# Mutating a minibinder against Mythimna OBP2

The target was OBP2 from Mythimna: MSDFTCIILCALVMSISRVDAGVPLGLGDINAILLDCANKNKVTNDQLRAVVKSQDTTNVNPCFFACLFKKSRFLNGKGDLDVNAGLAYVKQVMPNRPEIAMVENVVKKCESVKNVPVKDGAAGCERAALVVACLVEQKKTLKPK

Starting binder: SGELLLELIEEIVKNAVEDGDKGSFAAIFAYFIFEQAAKNSPLTEKEKKYEKEIKRLYKILQQ

Modelled complex:
Amino acid sequence: MSDFTCIILCALVMSISRVDAGVPLGLGDINAILLDCANKNKVTNDQLRAVVKSQDTTNVNPCFFACLFKKSRFLNGKGDLDVNAGLAYVKQVMPNRPEIAMVENVVKKCESVKNVPVKDGAAGCERAALVVACLVEQKKTLKPK
Amino acid sequence: SGELLLELIEEIVKNAVEDGDKGSFAAIFAYFIFEQAAKNSPLTEKEKKYEKEIKRLYKILQQ
């Protein structure tokens, strides 16, 4: 039920890893990235637990997702959605993984979000909210079971 | 430490087991993150408890 929301969190954290430089991130490093985005955007640990359990992202500050999308290169510094940059980064971190094809399919179906007008510019929080909403909607139509 | 991240990963994998979802993308991807990160980190005693349960749940999911 929460698969795509949790996938985005996990994929974003994984996409921040620059392990191809020979300095792999440990468990504490990845946790620190997650908490950095949460703390900066007033998302509590209990809200993170609730997202995993309830699959309801609407009570989470969308700037949290924007922070993660920027770290994974799916959003650039101008707040623009760049699916190709994000996918290139994921492929660099997870070469030859079949999971990448599923990520690519889902994010490409949501690429049109880049054309929707938003008002917060480089902050990217409104764009991130639109991306999350699109990804959640794709889960409803793509559940393979 | 990585305690929160492991807690979230455990819950994701547990949800997939409870749903009988062997193809759960969230569970497969969360386990991949766990596996890579745990390989590169010494684990605290609390983290070892999460590691044990995550591995157990994922084995159940894979059967």

All structures and outcomes here were predicted from modelled interfaces, not measured.

## 1. Ala37Leu

Ala37, in the binder's second helix, rested against target Leu27. The model suggested that Ala37Leu hindered recognition of the target, so it was dropped. Leucine kept that contact and added target Ile30, which left the decline unexplained.

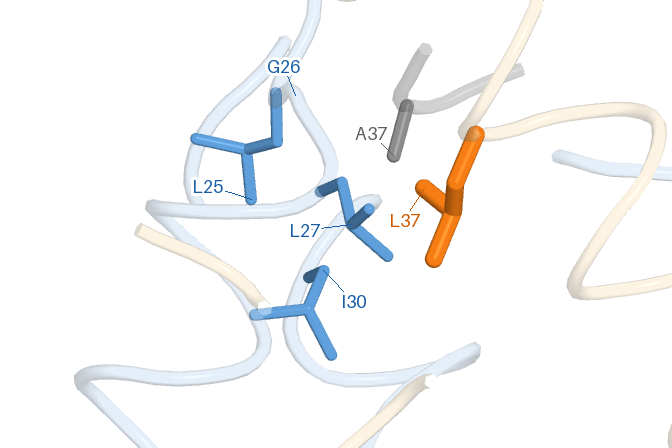
Ala37Leu, with the old side chain in gray, the new one in orange, and target residues including Leu27 and Ile30 in blue. These views use one predicted model apiece and draw its polar contacts as dashes; a bond that most other predictions lack is treated as absent in the text.

## 2. Leu6Met/Phe29Arg/Glu47Ile

Binder Leu6 and Glu47, in the first and third helices, touched target Leu27, while Phe29 in the second met target Met94 and Glu99. Against the starting design, this variant ranked far lower for predicted binding. No reliable pose emerged. Putting a charge in place of a nonpolar ring may have been costly, but that mutation was not tested alone.

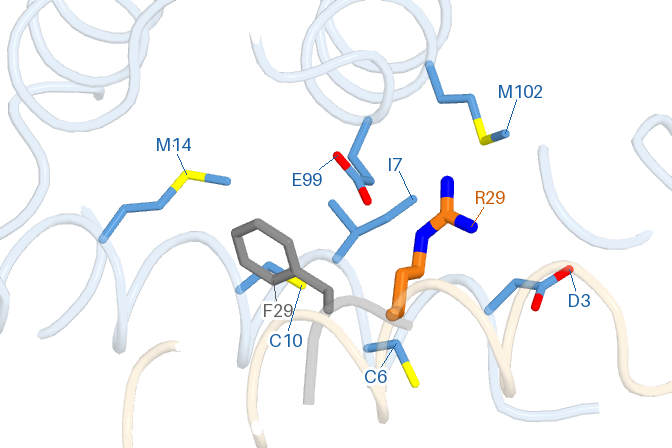
Phe29Arg, with target Cys10, Met14 and Glu99.

## 3. Glu11Gln/Asn15Trp/Asn40Ala

Binder Glu11 lay against target Val52, Asn15 grazed target Ser2 and Val52, and Asn40 met target Pro24. Under these mutations, predicted affinity fell sharply. Gln11 kept its contact, Trp15 covered target Val52, Lys53 and Gln55, and Ala40 added target Leu25. However, binder Leu5 and Ser41 lost their hold on target Leu27, so accommodating the bulky tryptophan may have shifted the binder.

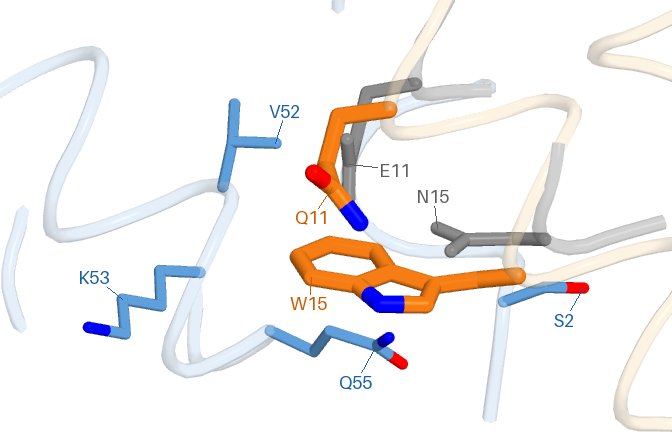
Glu11Gln/Asn15Trp, with target Val52, Lys53 and Gln55.

## 4. Leu4Asn

Leu4, early in the binder's first helix, sat against target Leu35 and Asn45. The model indicated that Leu4Asn severely hindered recognition. Asparagine gave up both contacts for a hydrogen bond to target Asn31. This single mutation suggested that a polar bond was a poor substitute for hydrophobic packing here.

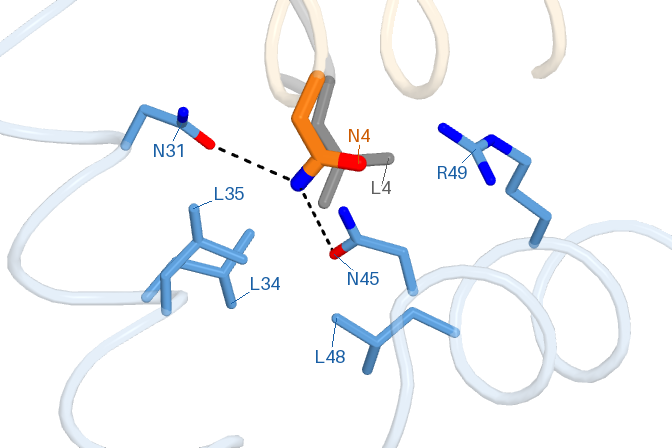
Leu4Asn, with target Asn31, Leu35 and Asn45.

## 5. Leu6Tyr/Ala26Met/Phe32Trp

Binder Leu6 touched target Leu27, Ala26 skimmed target Cys6, and Phe32 leaned on target Met94 and Arg97. Compared with the starting design, the variant ranked lower for predicted binding. Tyr6 kept its partner, Met26 reached target Phe4, Thr5 and Ile8, and Trp32 added target Leu12 and Glu99. Binder Leu4 lost target Leu35, hinting that the added bulk disturbed packing elsewhere.

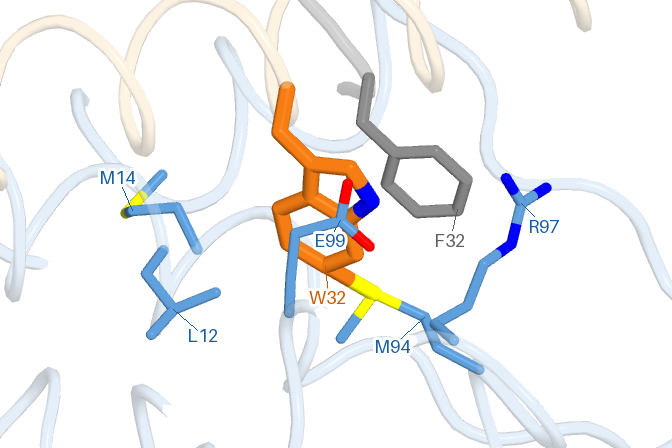
Phe32Trp, with target Leu12, Met94, Arg97 and Glu99.

## 6. Leu6Met/Phe25Leu/Phe32Tyr

Binder Leu6 contacted target Leu27, Phe25 spanned target Glu99, Met102 and Val103, and Phe32 met target Met94 and Arg97. Predicted affinity hardly moved under these mutations, and the starting design stayed. Met6 held its contact, Leu25 lost target Val103, and Tyr32 lost target Arg97. New contacts from binder Ala37 and Asn40 to the target loop at Leu25 and Gly26 may have compensated.

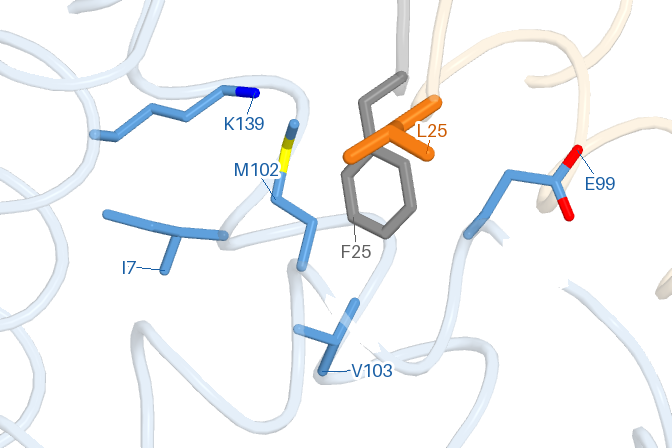
Phe25Leu, with target Glu99, Met102 and Val103.

## 7. Ser1Ala/Leu8Val/Phe25Trp

Binder Ser1 made a backbone hydrogen bond to target Asn31, Leu8 nestled among target Leu48, Arg49 and Val52, and Phe25 covered target Glu99, Met102 and Val103. The model suggested that this combination greatly impaired recognition, and it could not place the binder with confidence. Valine may have been too short or tryptophan too large, but the effects could not be separated.

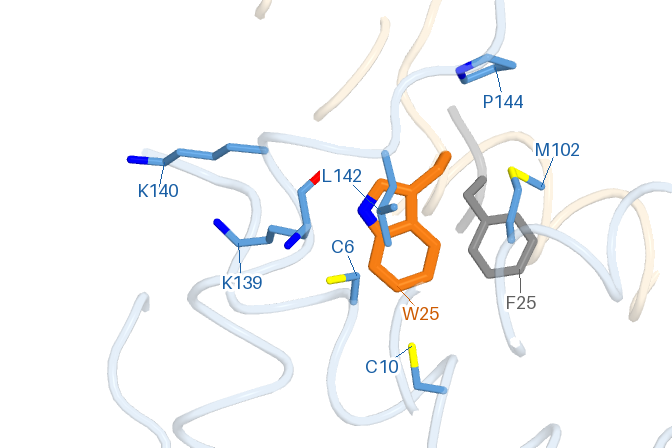
Phe25Trp, with target Cys6, Cys10 and Met102.

## 8. Phe29Ile/Gln36Asn/Asn40Gln

Along the binder's second helix, Phe29 touched target Met94 and Glu99, Gln36 had no stable partner, and Asn40 met target Pro24. Benchmarked against the start, this variant ranked higher for predicted binding and became the best design so far.

Ile29 retained target Glu99, Asn36 brushed target Arg97, and Gln40 stretched along target Pro24, Leu25 and Gly26. Binder Ala37 and Ala38 gained target Gly26 and Leu27, respectively. Fuller coverage of that stretch plausibly outweighed the lost hydrogen bond from binder Ser41 to the backbone of target Leu27.

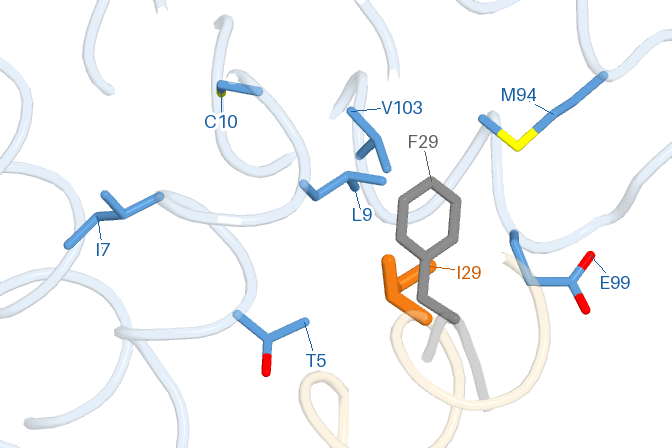
Phe29Ile, with target Cys10, Met94 and Glu99.

## 9. Gly2Asn/Glu7Lys/Phe25Leu

Binder Gly2 lightly touched target Leu27, Gly28 and Asn31, Glu7 formed a salt bridge with target Arg49, and Phe25 lay on target Met102 and Val103. With these mutations, predicted affinity dropped steeply, and no dependable pose was found. Repulsion between the new lysine and the target arginine was a likely cause, especially as Phe25Leu had been tolerated in variant 6.

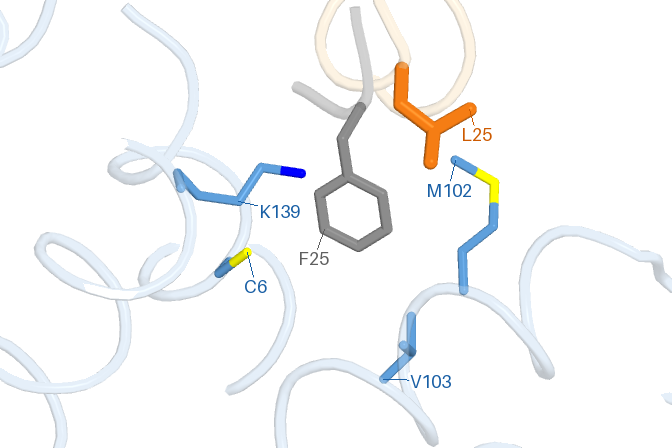
Phe25Leu, with the variant overlaid on the earlier design's pose, near target Met102 and Val103.

## 10. Leu4Ile/Glu11Ile/Ile28Asn

Binder Leu4 sat against target Leu35 and Asn45, Glu11 touched target Val52 and Lys53, and Ile28 only grazed target Glu99 and Met102. The model suggested that these mutations enhanced recognition, and all three were carried forward.

Ile4 preserved the packing and a backbone hydrogen bond to target Asn31, Ile11 added target Arg49, and Asn28 hydrogen-bonded to target Glu99. Binder Asn15 gained a bond to the backbone of target Lys53, although binder Glu35 lost a salt bridge with target Arg97. Ile11 probably suited the valine and the nonpolar stems of arginine and lysine, while Asn28 offered the carboxylate a donor, but neither was isolated.

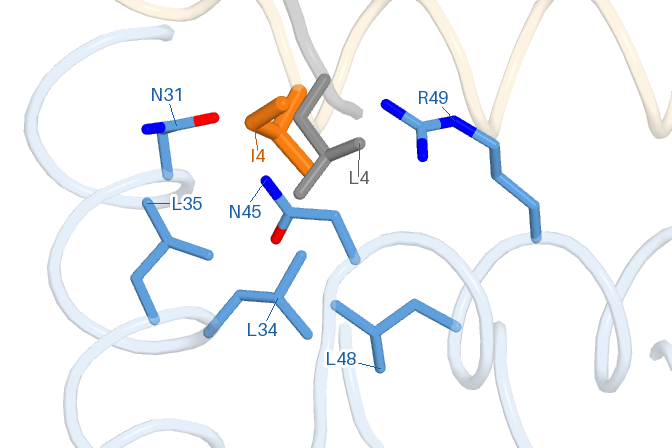
Leu4Ile, with target Asn31, Leu35 and Asn45.

## 11. Ile12Tyr/Ala26Leu/Ile29Tyr

Binder Ile12 touched target Thr5, Leu9 and Val52, Ala26 met target Ser2, Thr5 and Cys6, and Ile29 contacted target Leu9 and Glu99. The variant ranked below the best design so far for predicted binding. Tyr12 shifted to target Cys6, Leu26 to target Asp3 and Ile7, and Tyr29 to target Ala11 and Met94, while the contacts with target Val52 and Glu99 survived. Three larger side chains may have unsettled the target's N-terminal helix.

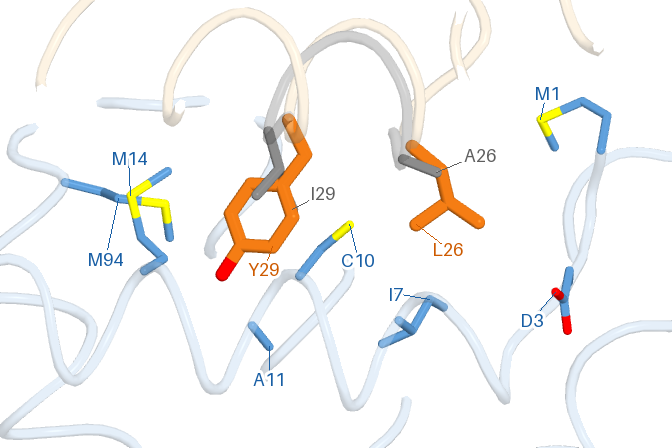
Ala26Leu/Ile29Tyr, with target Asp3, Ile7, Ala11 and Met94.

## 12. Asn15Leu/Phe25Tyr/Ala26Met

Binder Asn15 hydrogen-bonded to the backbone of target Val52 and Lys53, Phe25 touched target Glu99 and Met102, and Ala26 met target Ser2, Thr5 and Cys6. Computed affinity stayed about level, and the mutations were not kept. Leu15 traded its hydrogen bonds for packing against target Lys53, perhaps an even exchange. Tyr25 kept both partners, and Met26 lost only target Ser2.

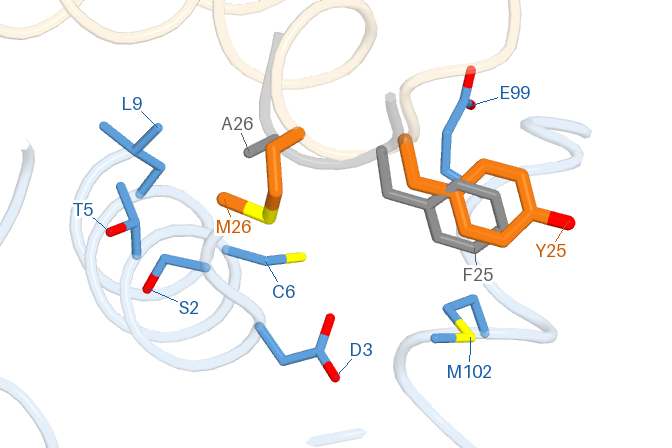
Phe25Tyr/Ala26Met, with target Thr5, Cys6, Glu99 and Met102.

## 13. Phe34Trp/Ala37Tyr/Gln40Asp

Binder Phe34 brushed target Leu27, Ala37 rested on target Gly26 and Leu27, and Gln40 ran along target Pro24 to Gly26. According to the model, this combination hindered recognition. Tyr37 made broad contacts, including target Val13, Ile16 and Ile30, but neither Trp34 nor Asp40 steadily touched the target. Losing the glutamine's reach along the loop may have cost more than the tyrosine supplied.

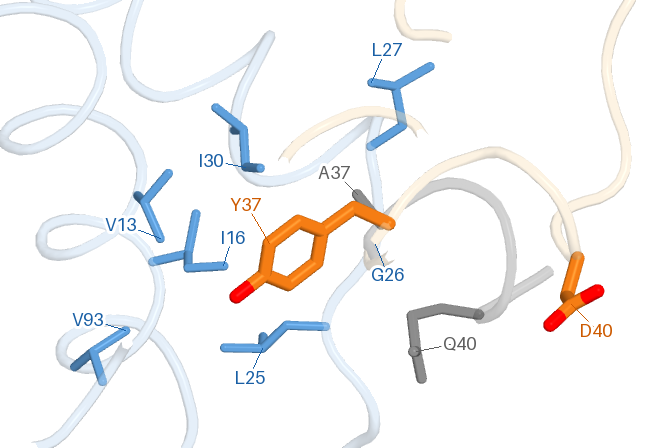
Ala37Tyr/Gln40Asp, with target Val13, Ile16, Gly26 and Ile30.

## 14. Ala37Leu

This mutation recurred in a binder whose Ala37 now touched both Gly26 and Leu27 of the target. It ranked about equally with the best design so far for predicted binding, so alanine stayed. Leucine again added target Ile30, while binder Ile33 lost target Val13 and binder Gln40 lost target Pro24. Together with variant 1, this suggested that extra bulk here brought no net benefit.

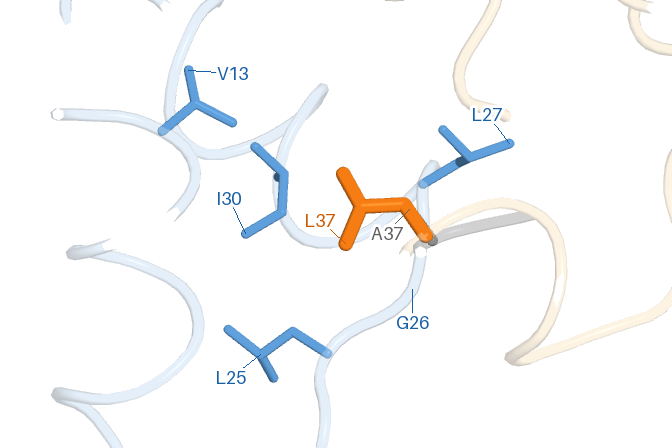
Ala37Leu, with target Val13, Gly26, Leu27 and Ile30.

## 15. Phe32Tyr

Phe32, in the binder's second helix, lay against target Met94 and Arg97. Under Phe32Tyr, predicted affinity rose, giving a new best design so far. Tyrosine kept both contacts and added target Met14, probably through its slightly longer reach. In variant 6, with other mutations alongside, it had touched only target Met94, so the benefit appeared to depend on context.

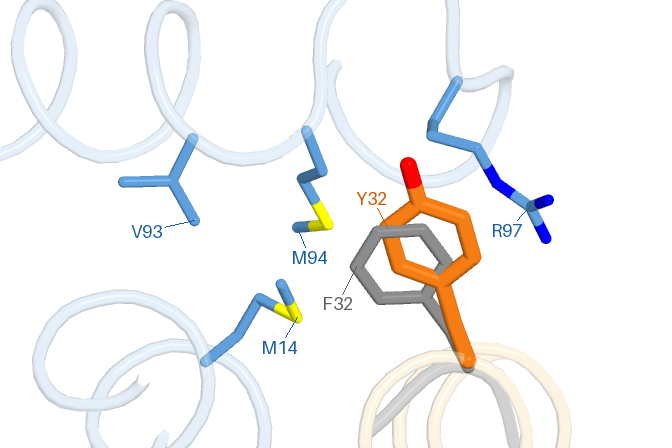
Phe32Tyr, with target Met14, Met94 and Arg97.

## 16. Asp19Pro

Asp19, in the binder's first helix, had no lasting contact with the target. The model suggested that Asp19Pro weakened recognition. Proline made no steady contact either, but binder Ile33 lost target Cys10. Because proline restricts the backbone and lacks an amide hydrogen, it may have altered how the helices sat.

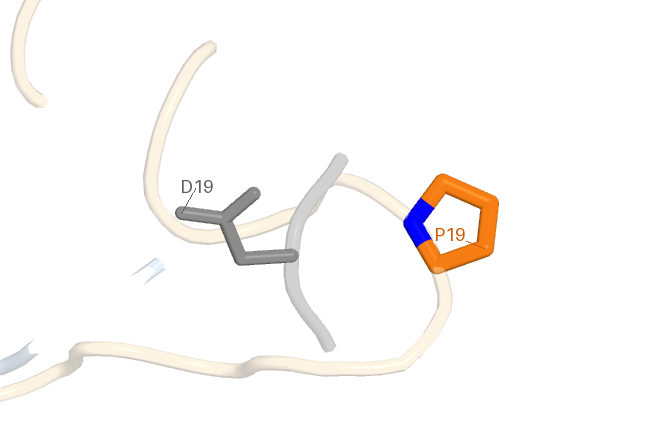
Asp19Pro, with the old binder overlaid on the new pose and no target residue close enough to draw.

## 17. Ile4Leu/Glu7Asp/Ile11Met

Binder Ile4 touched target Leu35 and Asn45, Glu7 paired with target Arg49, and Ile11 covered target Arg49, Val52 and Lys53. Against the best design so far, this variant ranked lower for predicted binding. Leu4 added target Leu34, Met11 kept its partners, and the shorter Asp7 retained the salt bridge without the packing. Binder Leu8 and Ile12 lost target Val52, and binder Asn15 lost its bond to target Lys53, suggesting a less well-seated first helix.

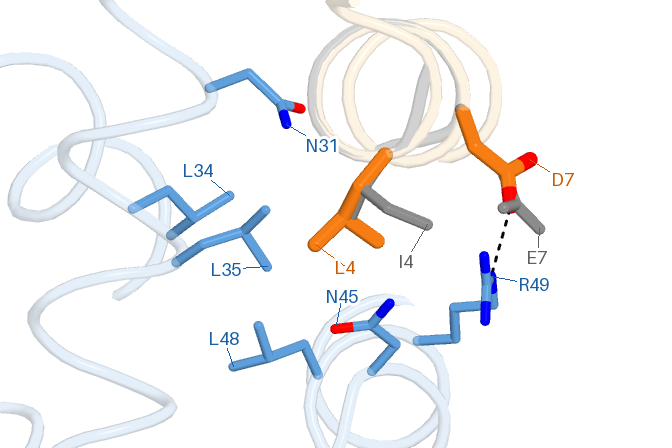
Ile4Leu/Glu7Asp, with target Leu34, Leu35, Asn45 and Arg49.

## 18. Ala38Val

Ala38, late in the binder's second helix, rested against target Leu27. The model indicated that Ala38Val hindered recognition. Valine kept that contact, but binder Asn28 lost its hydrogen bond to target Glu99, Ile29 lost target Cys10, and Tyr32 lost target Met14. The branched side chain may have acted as a wedge, displacing the rest of the helix.

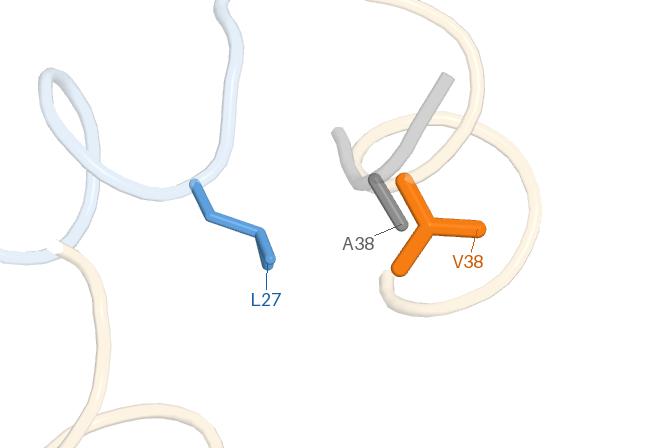
Ala38Val, with target Leu27.

## 19. Ile4His/Ala37Met/Gln40Leu

Binder Ile4 engaged target Asn31, Leu35 and Asn45, while Ala37 and Gln40 together covered target Pro24 to Leu27. Under these mutations, predicted affinity fell a long way. His4 retained only target Leu35 and Leu40 only target Pro24, although Met37 added target Leu25 and Ile30. As in variant 4, a polar residue at position 4 was a plausible cause, here perhaps compounded by losing the glutamine.

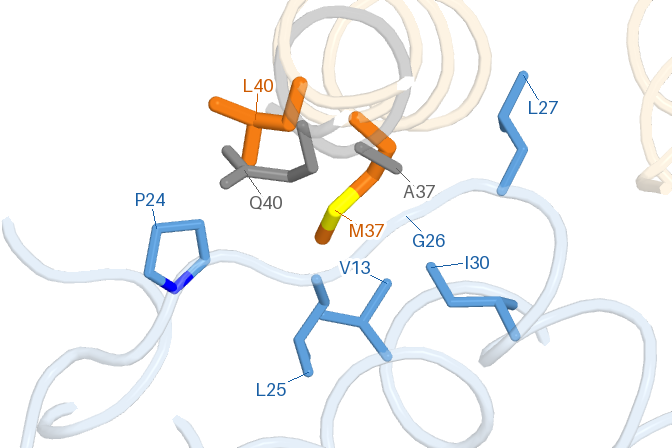
Ala37Met/Gln40Leu, with target Pro24 to Leu27 and Ile30.

## The final design and what OBP2 wants

The best design overall was variant 15, which carried Leu4Ile/Glu11Ile/Ile28Asn/Phe29Ile/Phe32Tyr/Gln36Asn/Asn40Gln. It ranked far above the start for predicted binding, and its interface was modelled with confidence.

Final binder: SGEILLELIEIIVKNAVEDGDKGSFAANIAYYIFENAAKQSPLTEKEKKYEKEIKRLYKILQQ

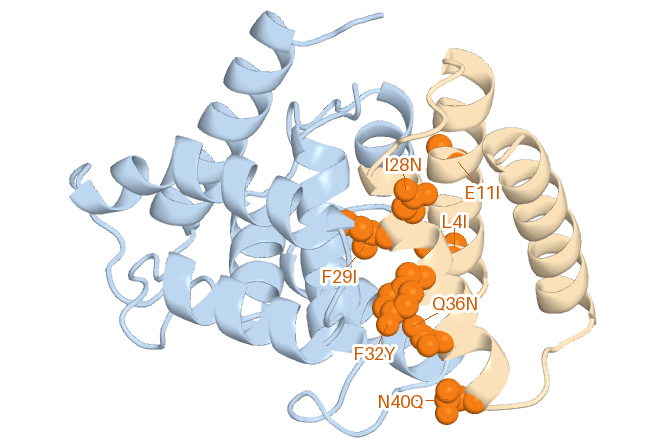
The final complex, with the target in pale blue, the binder in pale orange, and side chains that differ from the start as orange spheres.

On the binder's first helix, the predictions favored aliphatic side chains at positions 4, 5, 8, 11 and 12, facing target Leu27, Ile30, Leu35, Leu48 and Val52. Beside that strip, binder Glu7 paired with target Arg49, and binder Asn15 bonded to the target backbone, though it appeared replaceable.

On the second helix, they favored Tyr32 against target Met14, Met94 and Arg97, the only gain traced to a single mutation. The preferred combination also placed Asn28 at target Glu99, Phe25, Ile29 and Ile33 against the target's N-terminal helix, small alanines at 37 and 38 beside target Leu27, and Gln40 along the neighboring target loop.

The predictions argued against a polar residue at binder position 4, proline at 19 and valine at 38, and offered no reason to enlarge 37. Lysine at 7, arginine at 29, valine at 8 and replacements for Gln40 also looked unfavorable, although those were seen only in combinations.